# Seminar: Redesigning a Minibinder for an ASCH Domain, Swap by Swap

The target was an ASCH domain-containing protein from Lactobacillales, and the binder was an 86-residue minibinder. Every structure here was computed, and every reported effect rests on how a structure prediction model judged the interface; nothing was measured.

Target sequence: MEENLQLFWHQFKVARPEYKSVTVGSAWSFGDSKEMADQLAKLVLSGEKTATASAKVEYEVNNEPLPEVEANRVDIVLDGSNQPVAIIRNTHVYLIPFNEVTASHAYKEGEGDKSLDYWRKEHREFWMRSFKEQAIFGVDIDTMDVVCEEFEVLWAK

Starting design: FRARSREAQLRALARGFLRLYFAAPEEERERVVQAFIAVLERRFGLDAEAIAAEIYDIELDDSEADDAQLRELLRRLERHLESARQ

Folding the sequences together gives this model.
């Protein structure tokens, strides 16, 4: 764990001693650019963003486990400069086909005008780009499984 | 728009790059390299000329094991990823 993450983690444990037994799962940022990571992290810090989504196929092709709800495991949200900004914990995780993602989920992602239409357009474009960059072919985005995560912020500096 | 850790993202992108590179006709391989460099620059802020030098220095070869070339590519890129954080 990098020195800046170790310091942030220590500050969290000092500020919130009721979480002393909680372990860190991973540290990650939103989106696929510095600008997206900064913008979406701000939405988390403002409370407007309480959910996120990823493509199940990416976990499969990379042999990685899906996100879970684990009471004693948290993640660190990073900004576009790879600096830790929040400790979050999943409260709900579920799979749903892209074309069945709900307006409620899109609202919880807090992005743009928070509409389902905005969510569908932006995520289709994002995954088209991401899959091309990872050489993931043959996936029908409209019917693929989306991993939807809802989370709470436990602490932010 | 959840992403994985930077290291996991880099591994996924590098694996995808090698697949595209070896699947491409030789006359298209330069374009595949440049597209990969652009992705690394956009996602991680890496210096395009330095990354290009690393990739060309590996001398990628269809006859080599994909795992060995992936490991070498990641070793070089991770060094630059750490420098860009500074």
């Amino acid at each position: 764990m990098e020195e800046n993450l170790q310091l942030f983690w220590h500050q969290f444990k000092v500020a919130r001693p009721e979480y002393k037994s909680v372990t860190v799962g991973s540290a990650w940022s939103f989106g696929d650019s510095k600008e997206m990571a900064d913008q979406l992290a701000k939405l988390v810090l403002s409370g407007e963003k309480t959910a996120t989504a990823s493509a199940k196929v990416e976990y499969e092709v990379n042999n990685e486990p899906l996100p879970e709800v684990e009471a004693n495991r948290v993640d660190i949200v990073l900004d576009g400069s790879n600096q830790p900004v929040a400790i979050i914990r999943n409260t709900h995780v579920y799979l749903i086909p892209f074309n069945e993602v709900t307006a409620s989920h899109a609202y919880k992602e807090g992005e743009g005008d928070k509409s389902l239409d905005y969510w569908r357009k932006e995520h289709r474009e994002f995954w088209m780009r991401s899959f091309k960059e990872q050489a993931i072919f043959g996936v029908d985005i409209d019917t693929m499984d989306v991993v939807c995560e809802e989370f709470e912020v436990l602490w932010a500096k | 728009f959840r992403a994985r850790s930077r290291e996991a993202q880099l591994r996924a992108l590098a694996r995808g790059f090698l697949r595209l590179y070896f699947a491409a006709p030789e006359e298209e391989r330069e374009r595949v390299v440049q597209a990969f460099i652009a992705v690394l620059e956009r996602r991680f802020g890496l210096d395009a000329e330095a990354i290009a030098a690393e990739i060309y220095d590996i001398e990628l070869d269809d006859s080599e094991a994909d795992d060995a070339q992936l490991r070498e590519l990641l070793r070089r890129l991770e060094r630059h990823l750490e420098s860009a954080r500074q």

The starting design met the target mainly through its N-terminal loop and its first two helices. At the tip, the binder's F1 lay against the target's M36, L40, E111, E122, H123 and F126, with a backbone-to-backbone hydrogen bond to G31. Next to it, the binder's R2 formed salt bridges with D75 and E149. On helix 1, L20 rested against A135 and F137. On helix 2, R42 paired with D32 and E133, and R43 paired with E133.

Each trial changed the best design so far, called the incumbent. The swaps are named first, so pause there and guess.

## 1. F1M/E54A

This trial swapped F1, in the N-terminal loop, for methionine and E54, on helix 3, for alanine. The pair was predicted to be harmful, and the incumbent stayed. M1 kept its backbone bonds with the target's G31, T52 and E109, but it no longer rested against L40 or E111. Position 54 had no steady target contact before or after. The smaller contact at position 1 may have mattered, though the trial did not separate the two swaps.

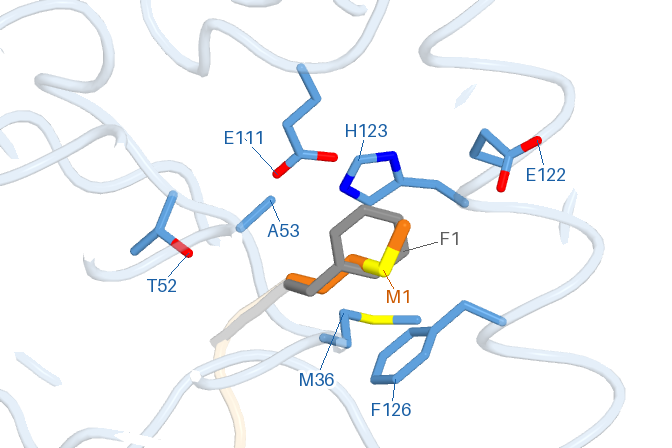
F1M beside the target's M36, T52, A53, E111, E122, H123 and F126, with the old side chain in gray, the new one in orange and the target in blue. The close-ups each come from a single predicted structure, whose polar contacts are dashed; the text goes by what most predictions agree on, which may be fewer bonds.

## 2. F1M/L20R

Methionine at position 1 was paired this time with arginine at position 20, on helix 1. The design ranked far lower, and the incumbent stayed. L20 had rested against the target's A135 and F137. R20 kept A135, lost F137, and used its side chain to bond to the backbone of K132. A likely reason is that a charged side chain was a poor replacement for a greasy one beside F137. Elsewhere, R42 lost its salt bridge with D32, so the damage was not confined to the swapped positions.

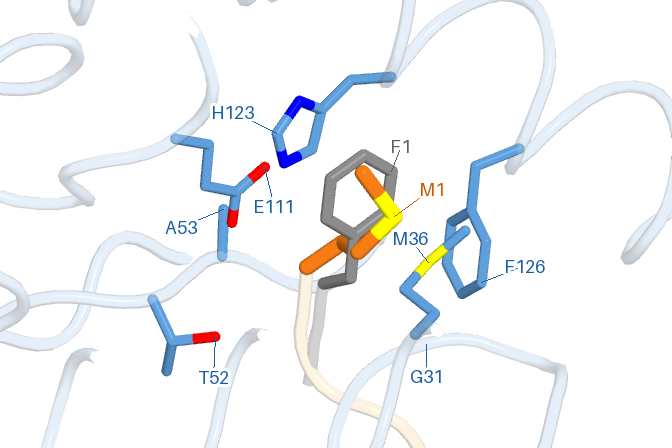
F1M with the target's G31, M36, T52, A53, E111, H123 and F126.

## 3. F1V/L20A

Here both positions received smaller greasy residues, valine at 1 and alanine at 20. The pair was predicted to be harmless, ranking about level, and the incumbent was kept. V1 held its backbone bonds with the target's G31 and T52 but rested only against H123 and F126. A20 just grazed A135 and lost F137. By contact alone this should have cost something, so the contacts do not explain the result. New side-chain bonds from R19 to the backbone of Q134, and from R43 to that of D32, may have compensated.

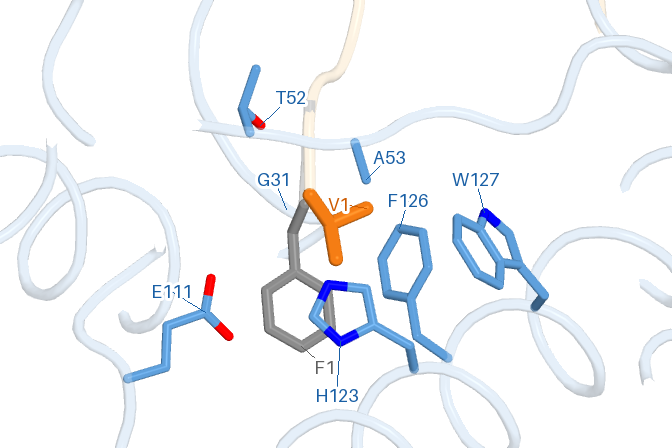
F1V with the target's G31, T52, A53, E111, H123, F126 and W127.

## 4. F1W/R2M/S5D

Three loop residues changed: F1 to tryptophan, R2 to methionine and S5 to aspartate. Computed binding went down, and the incumbent stayed. W1 still covered all six residues F1 had covered, but it lost the backbone bond with the target's G31. M2 lost both salt bridges, to D75 and E149, along with the backbone bonds to T52 and A53. D5 brushed A27 and W28 just as S5 had. The likeliest weakness was at position 2, since uncharged methionine cannot pair with acids, but the swaps were not tested apart.

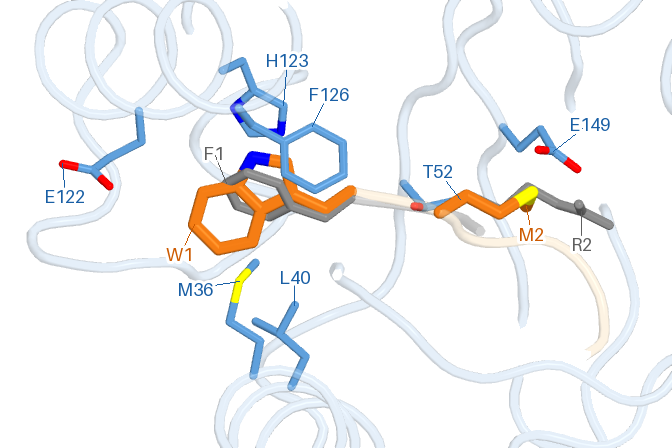
F1W and R2M with the target's M36, L40, T52, E122, H123, F126 and E149.

## 5. F1Y/S5N/R43K

This trial combined tyrosine at position 1, asparagine at 5 and, on helix 2, lysine at 43. The result was expected to be a weaker binder, and the incumbent held. Y1 stayed against the target's M36, L40, E111, H123 and F126 but lost E122 and the backbone bond to E109. N5 touched A27 and W28 as lightly as S5 had. K43 kept the salt bridge with E133 and bonded to the backbone of D32, while the neighboring R42 lost its pairing with D32. One possible reason is that tyrosine's polar hydroxyl suited this largely greasy patch less well than plain phenylalanine.

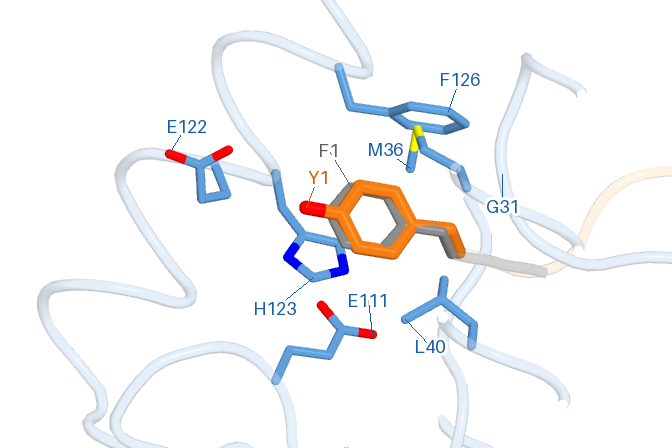
F1Y with the target's G31, M36, L40, E111, E122, H123 and F126.

## 6. A3G/R85M

Glycine replaced A3 in the loop, and methionine replaced R85 on helix 4. The pair was predicted to be helpful and became the new incumbent. On paper it gave things up: A3's backbone bond with the target's S29 and R85's salt bridge with the target's E2. M85 only skimmed N82. In return, R2 settled against A53 and E149. The contacts do not clearly account for the gain, and neither swap can claim it alone.

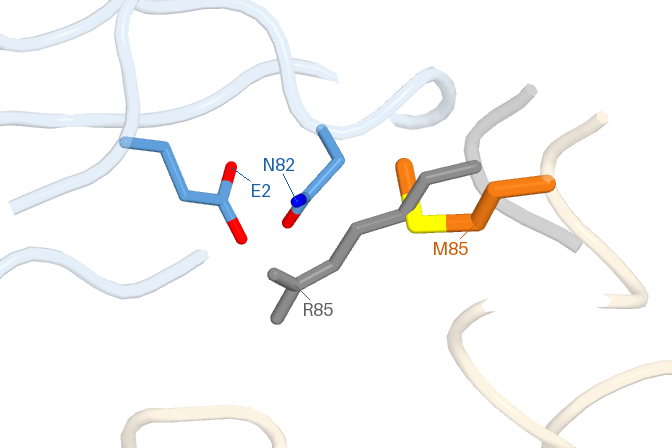
R85M with the target's E2 and N82.

## 7. R4L/S5L

Starting now from the design with G3 and M85, this trial put leucine at both 4 and 5 in the loop. It ranked lower, and the incumbent stayed. R4 had formed a salt bridge with the target's E64; L4 rested against Y59 instead. S5 had brushed A27 and W28, whereas L5 pressed against S26. G3 regained its backbone bond with S29, and R42 regained its pairing with D32, yet the design still fell. Perhaps greasy leucine was a poor match for polar S26, though the two swaps remain tangled.

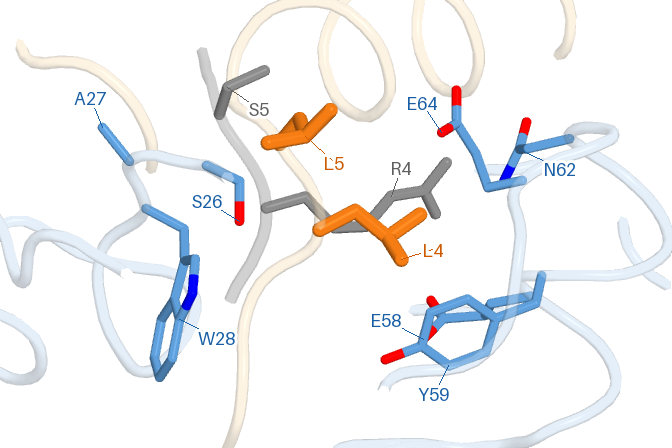
R4L and S5L with the target's S26, A27, W28, E58, Y59, N62 and E64.

## 8. R2K/L20I/R42Q

Lysine replaced R2, isoleucine replaced L20 and glutamine replaced R42. The design was expected to be a far weaker binder, and the incumbent stayed. K2 kept its salt bridge with the target's E149 and its backbone bonds to T52 and A53, but lost D75. I20 still met A135 but no longer F137. R42 had paired with E133, while Q42 had no steady contact at all. A plausible reason is that glutamine carries no charge to offer an acid, though the other two swaps may have contributed.

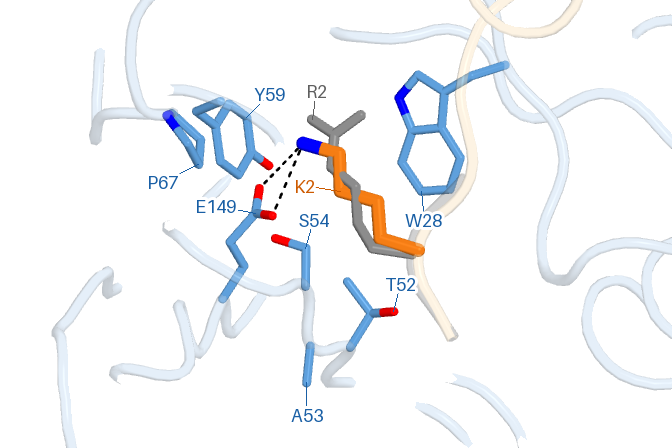
R2K with the target's W28, T52, A53, S54, Y59, P67 and E149.

## 9. F1H/G16H

Histidine went in twice, at position 1 in the loop and at position 16 on helix 1. Computed binding went far down, and the incumbent stayed. F1 had covered the target's M36, L40, E111, E122, H123 and F126, while G16 had just brushed Q134 and A135. The model offered no placement it trusted for the new design, so its contacts cannot be read. Histidine is more polar than phenylalanine, which may have suited the greasy part of this patch poorly; the bulk added at 16 is an equally open suspect.

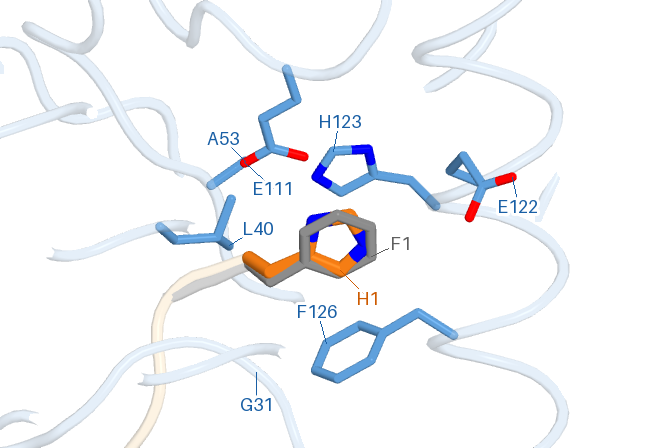
F1H with the target's G31, L40, A53, E111, E122, H123 and F126.

## 10. S5I/R43P

Isoleucine replaced S5 in the loop, and proline replaced R43 on helix 2. The pair ranked far lower, leaving the incumbent in place. S5 had made only light contact with the target's A27 and W28, but R43 had held a salt bridge with E133. Again the predicted placement was too uncertain to interpret. Proline has no charge to pair with E133, which probably hurt, although the share due to S5I is unknown.

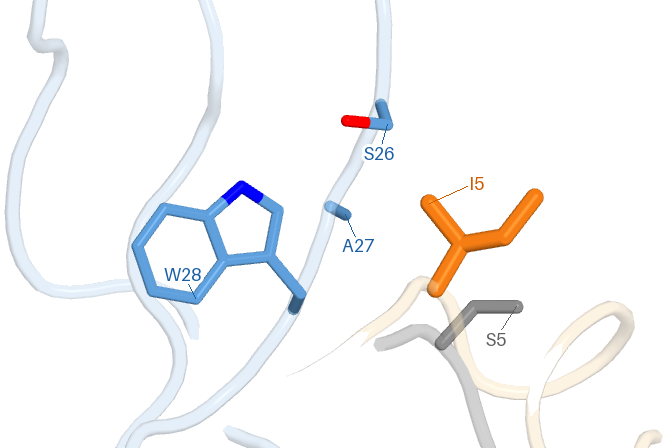
S5I with the target's S26, A27 and W28.

## 11. L13P/R43E

Proline replaced L13 on helix 1, and glutamate replaced R43 on helix 2. The pair was predicted to be very harmful, and the incumbent stayed. Both original residues had met the target's E133, L13 by resting against it and R43 by a salt bridge. No reliable placement emerged for the new design. A likely reason is charge: E43 would bring a negative side chain toward an acid that had been paired with a positive one. L13P may have added to the loss.

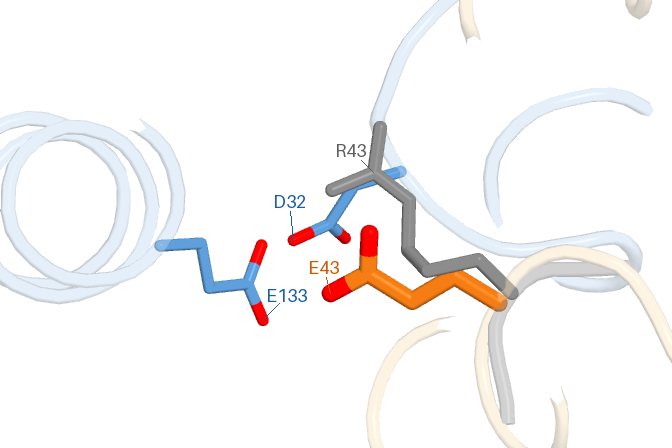
R43E laid onto the earlier design's pose, with the target's D32 and E133.

## 12. F1L/L20F

Leucine replaced F1, and phenylalanine replaced L20. The design was expected to be a weaker binder, and the incumbent stayed. L1 kept the backbone bond with the target's G31 and still touched M36, L40, H123 and F126, but lost its contact with E111 and E122 and its backbone bond to T52. F20 held A135 and F137 and added K132. More contact at position 20 did not rescue the pair; perhaps the larger ring fitted less comfortably there.

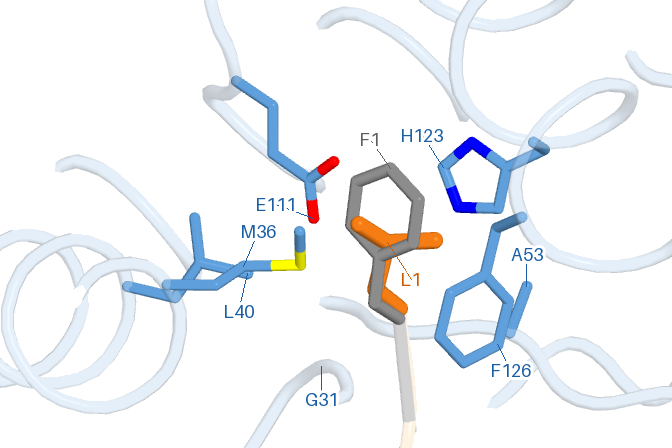
F1L with the target's G31, M36, L40, A53, E111, H123 and F126.

## 13. R4G/V39A

Glycine replaced R4 in the loop, and alanine replaced V39 on helix 2. The design ranked higher and became the new incumbent. R4's salt bridge with the target's E64 was gone, but G4 formed a backbone bond with S29, as did G3. F1 also gained backbone bonds to E109 and E111. A39 still rested against E133, as V39 had. The added backbone bonds may explain the gain, though the swaps were not separated.

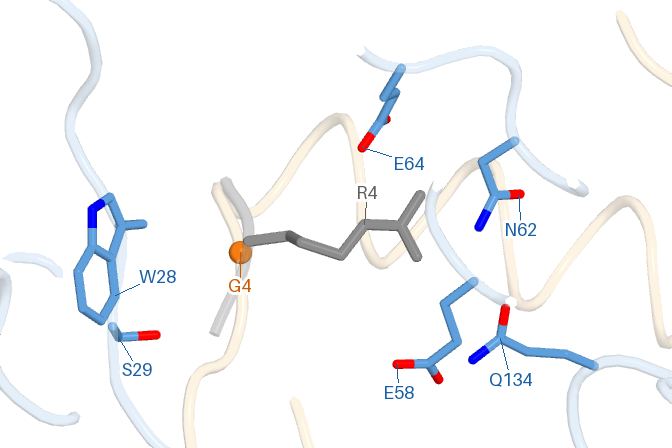
R4G with the target's W28, S29, E58, N62, E64 and Q134.

## 14. F1M/R6P/R11V

Methionine returned at position 1, joined on helix 1 by proline at 6 and valine at 11. Computed binding went up, and this design became the incumbent. M1 lost contact with the target's L40 and E111 but kept M36, E122, H123 and F126, along with backbone bonds to G31, T52, E109 and E111. R6 had touched only N82; P6 also met the target's M1 and L78. Position 11 had no steady contact either way. R2 lost its pairing with D75. Greasy proline probably suited L78, but no swap was isolated.

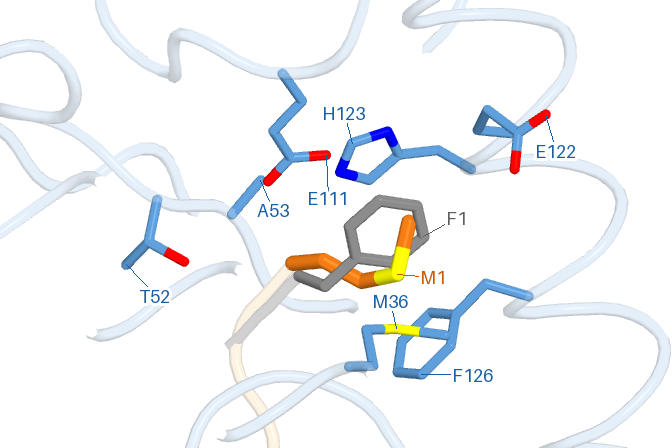
F1M with the target's M36, T52, A53, E111, E122, H123 and F126.

## 15. E7S/R15K/R42F

Serine replaced E7 and lysine replaced R15, both on helix 1, while phenylalanine replaced R42 on helix 2. The design ranked far lower, and the incumbent stayed. R42 had formed salt bridges with the target's D32 and E133 and bonded to the backbone of D32; F42 had no steady contact. S7 lost a faint touch on the target's M1, and K15 still skimmed N62. The likeliest reason is that uncharged phenylalanine cannot pair with those two acids.

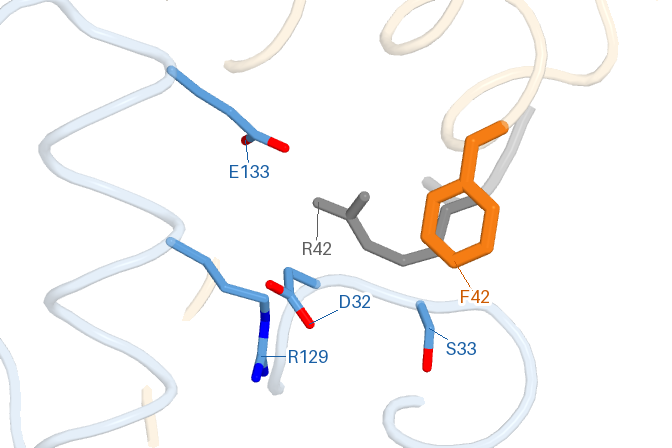
R42F with the target's D32, S33, R129 and E133.

## The best design

The incumbent from trial 14 finished as the overall best, and was predicted to be a far stronger binder than the start. It carried F1M, A3G, R4G, R6P, R11V, V39A and R85M.

Final design: MRGGSPEAQLVALARGFLRLYFAAPEEERERVVQAFIAALERRFGLDAEAIAAEIYDIELDDSEADDAQLRELLRRLERHLESAMQ

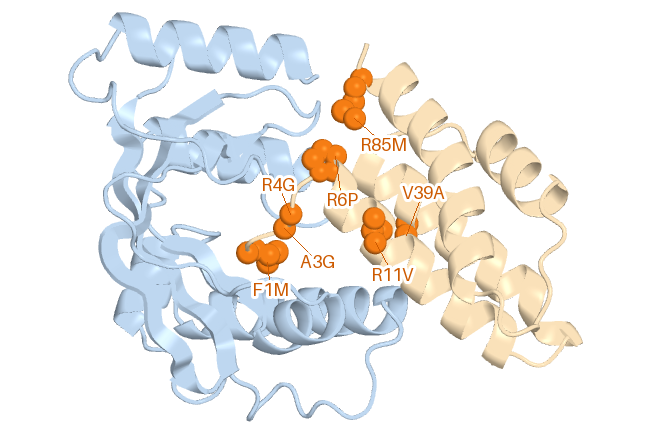
The whole final complex, with the target in pale blue, the binder in pale orange and the side chains that differ from the start as orange spheres.

## What this target wants from a binder

The predictions favor a greasy residue at position 1, against the target's M36, H123 and F126. Phenylalanine and methionine both appeared in incumbents, but methionine also appeared in two losing trials, so its value seems to depend on its partners. Histidine, tyrosine, tryptophan and leucine all came in losing combinations.

At position 2, they favor arginine, facing E149; its pairing with D75 looks dispensable, since the best design lacked it. Positions 42 and 43 favor arginine near D32 and E133. Every trial that changed either one lost, so avoid neutral or negative side chains there.

Glycines at 3 and 4 suit the loop beside S29, and proline at 6 suits L78 and N82, though each arrived with other swaps. At position 5, keep the small serine: all four replacements sat in losing trials. Keep leucine at 20, near A135 and F137; alanine was tolerated alongside F1V, but arginine was in a design that fell far.

Above all, don't just count contacts. Some designs lost contacts and still ranked higher, while others gained them and fell.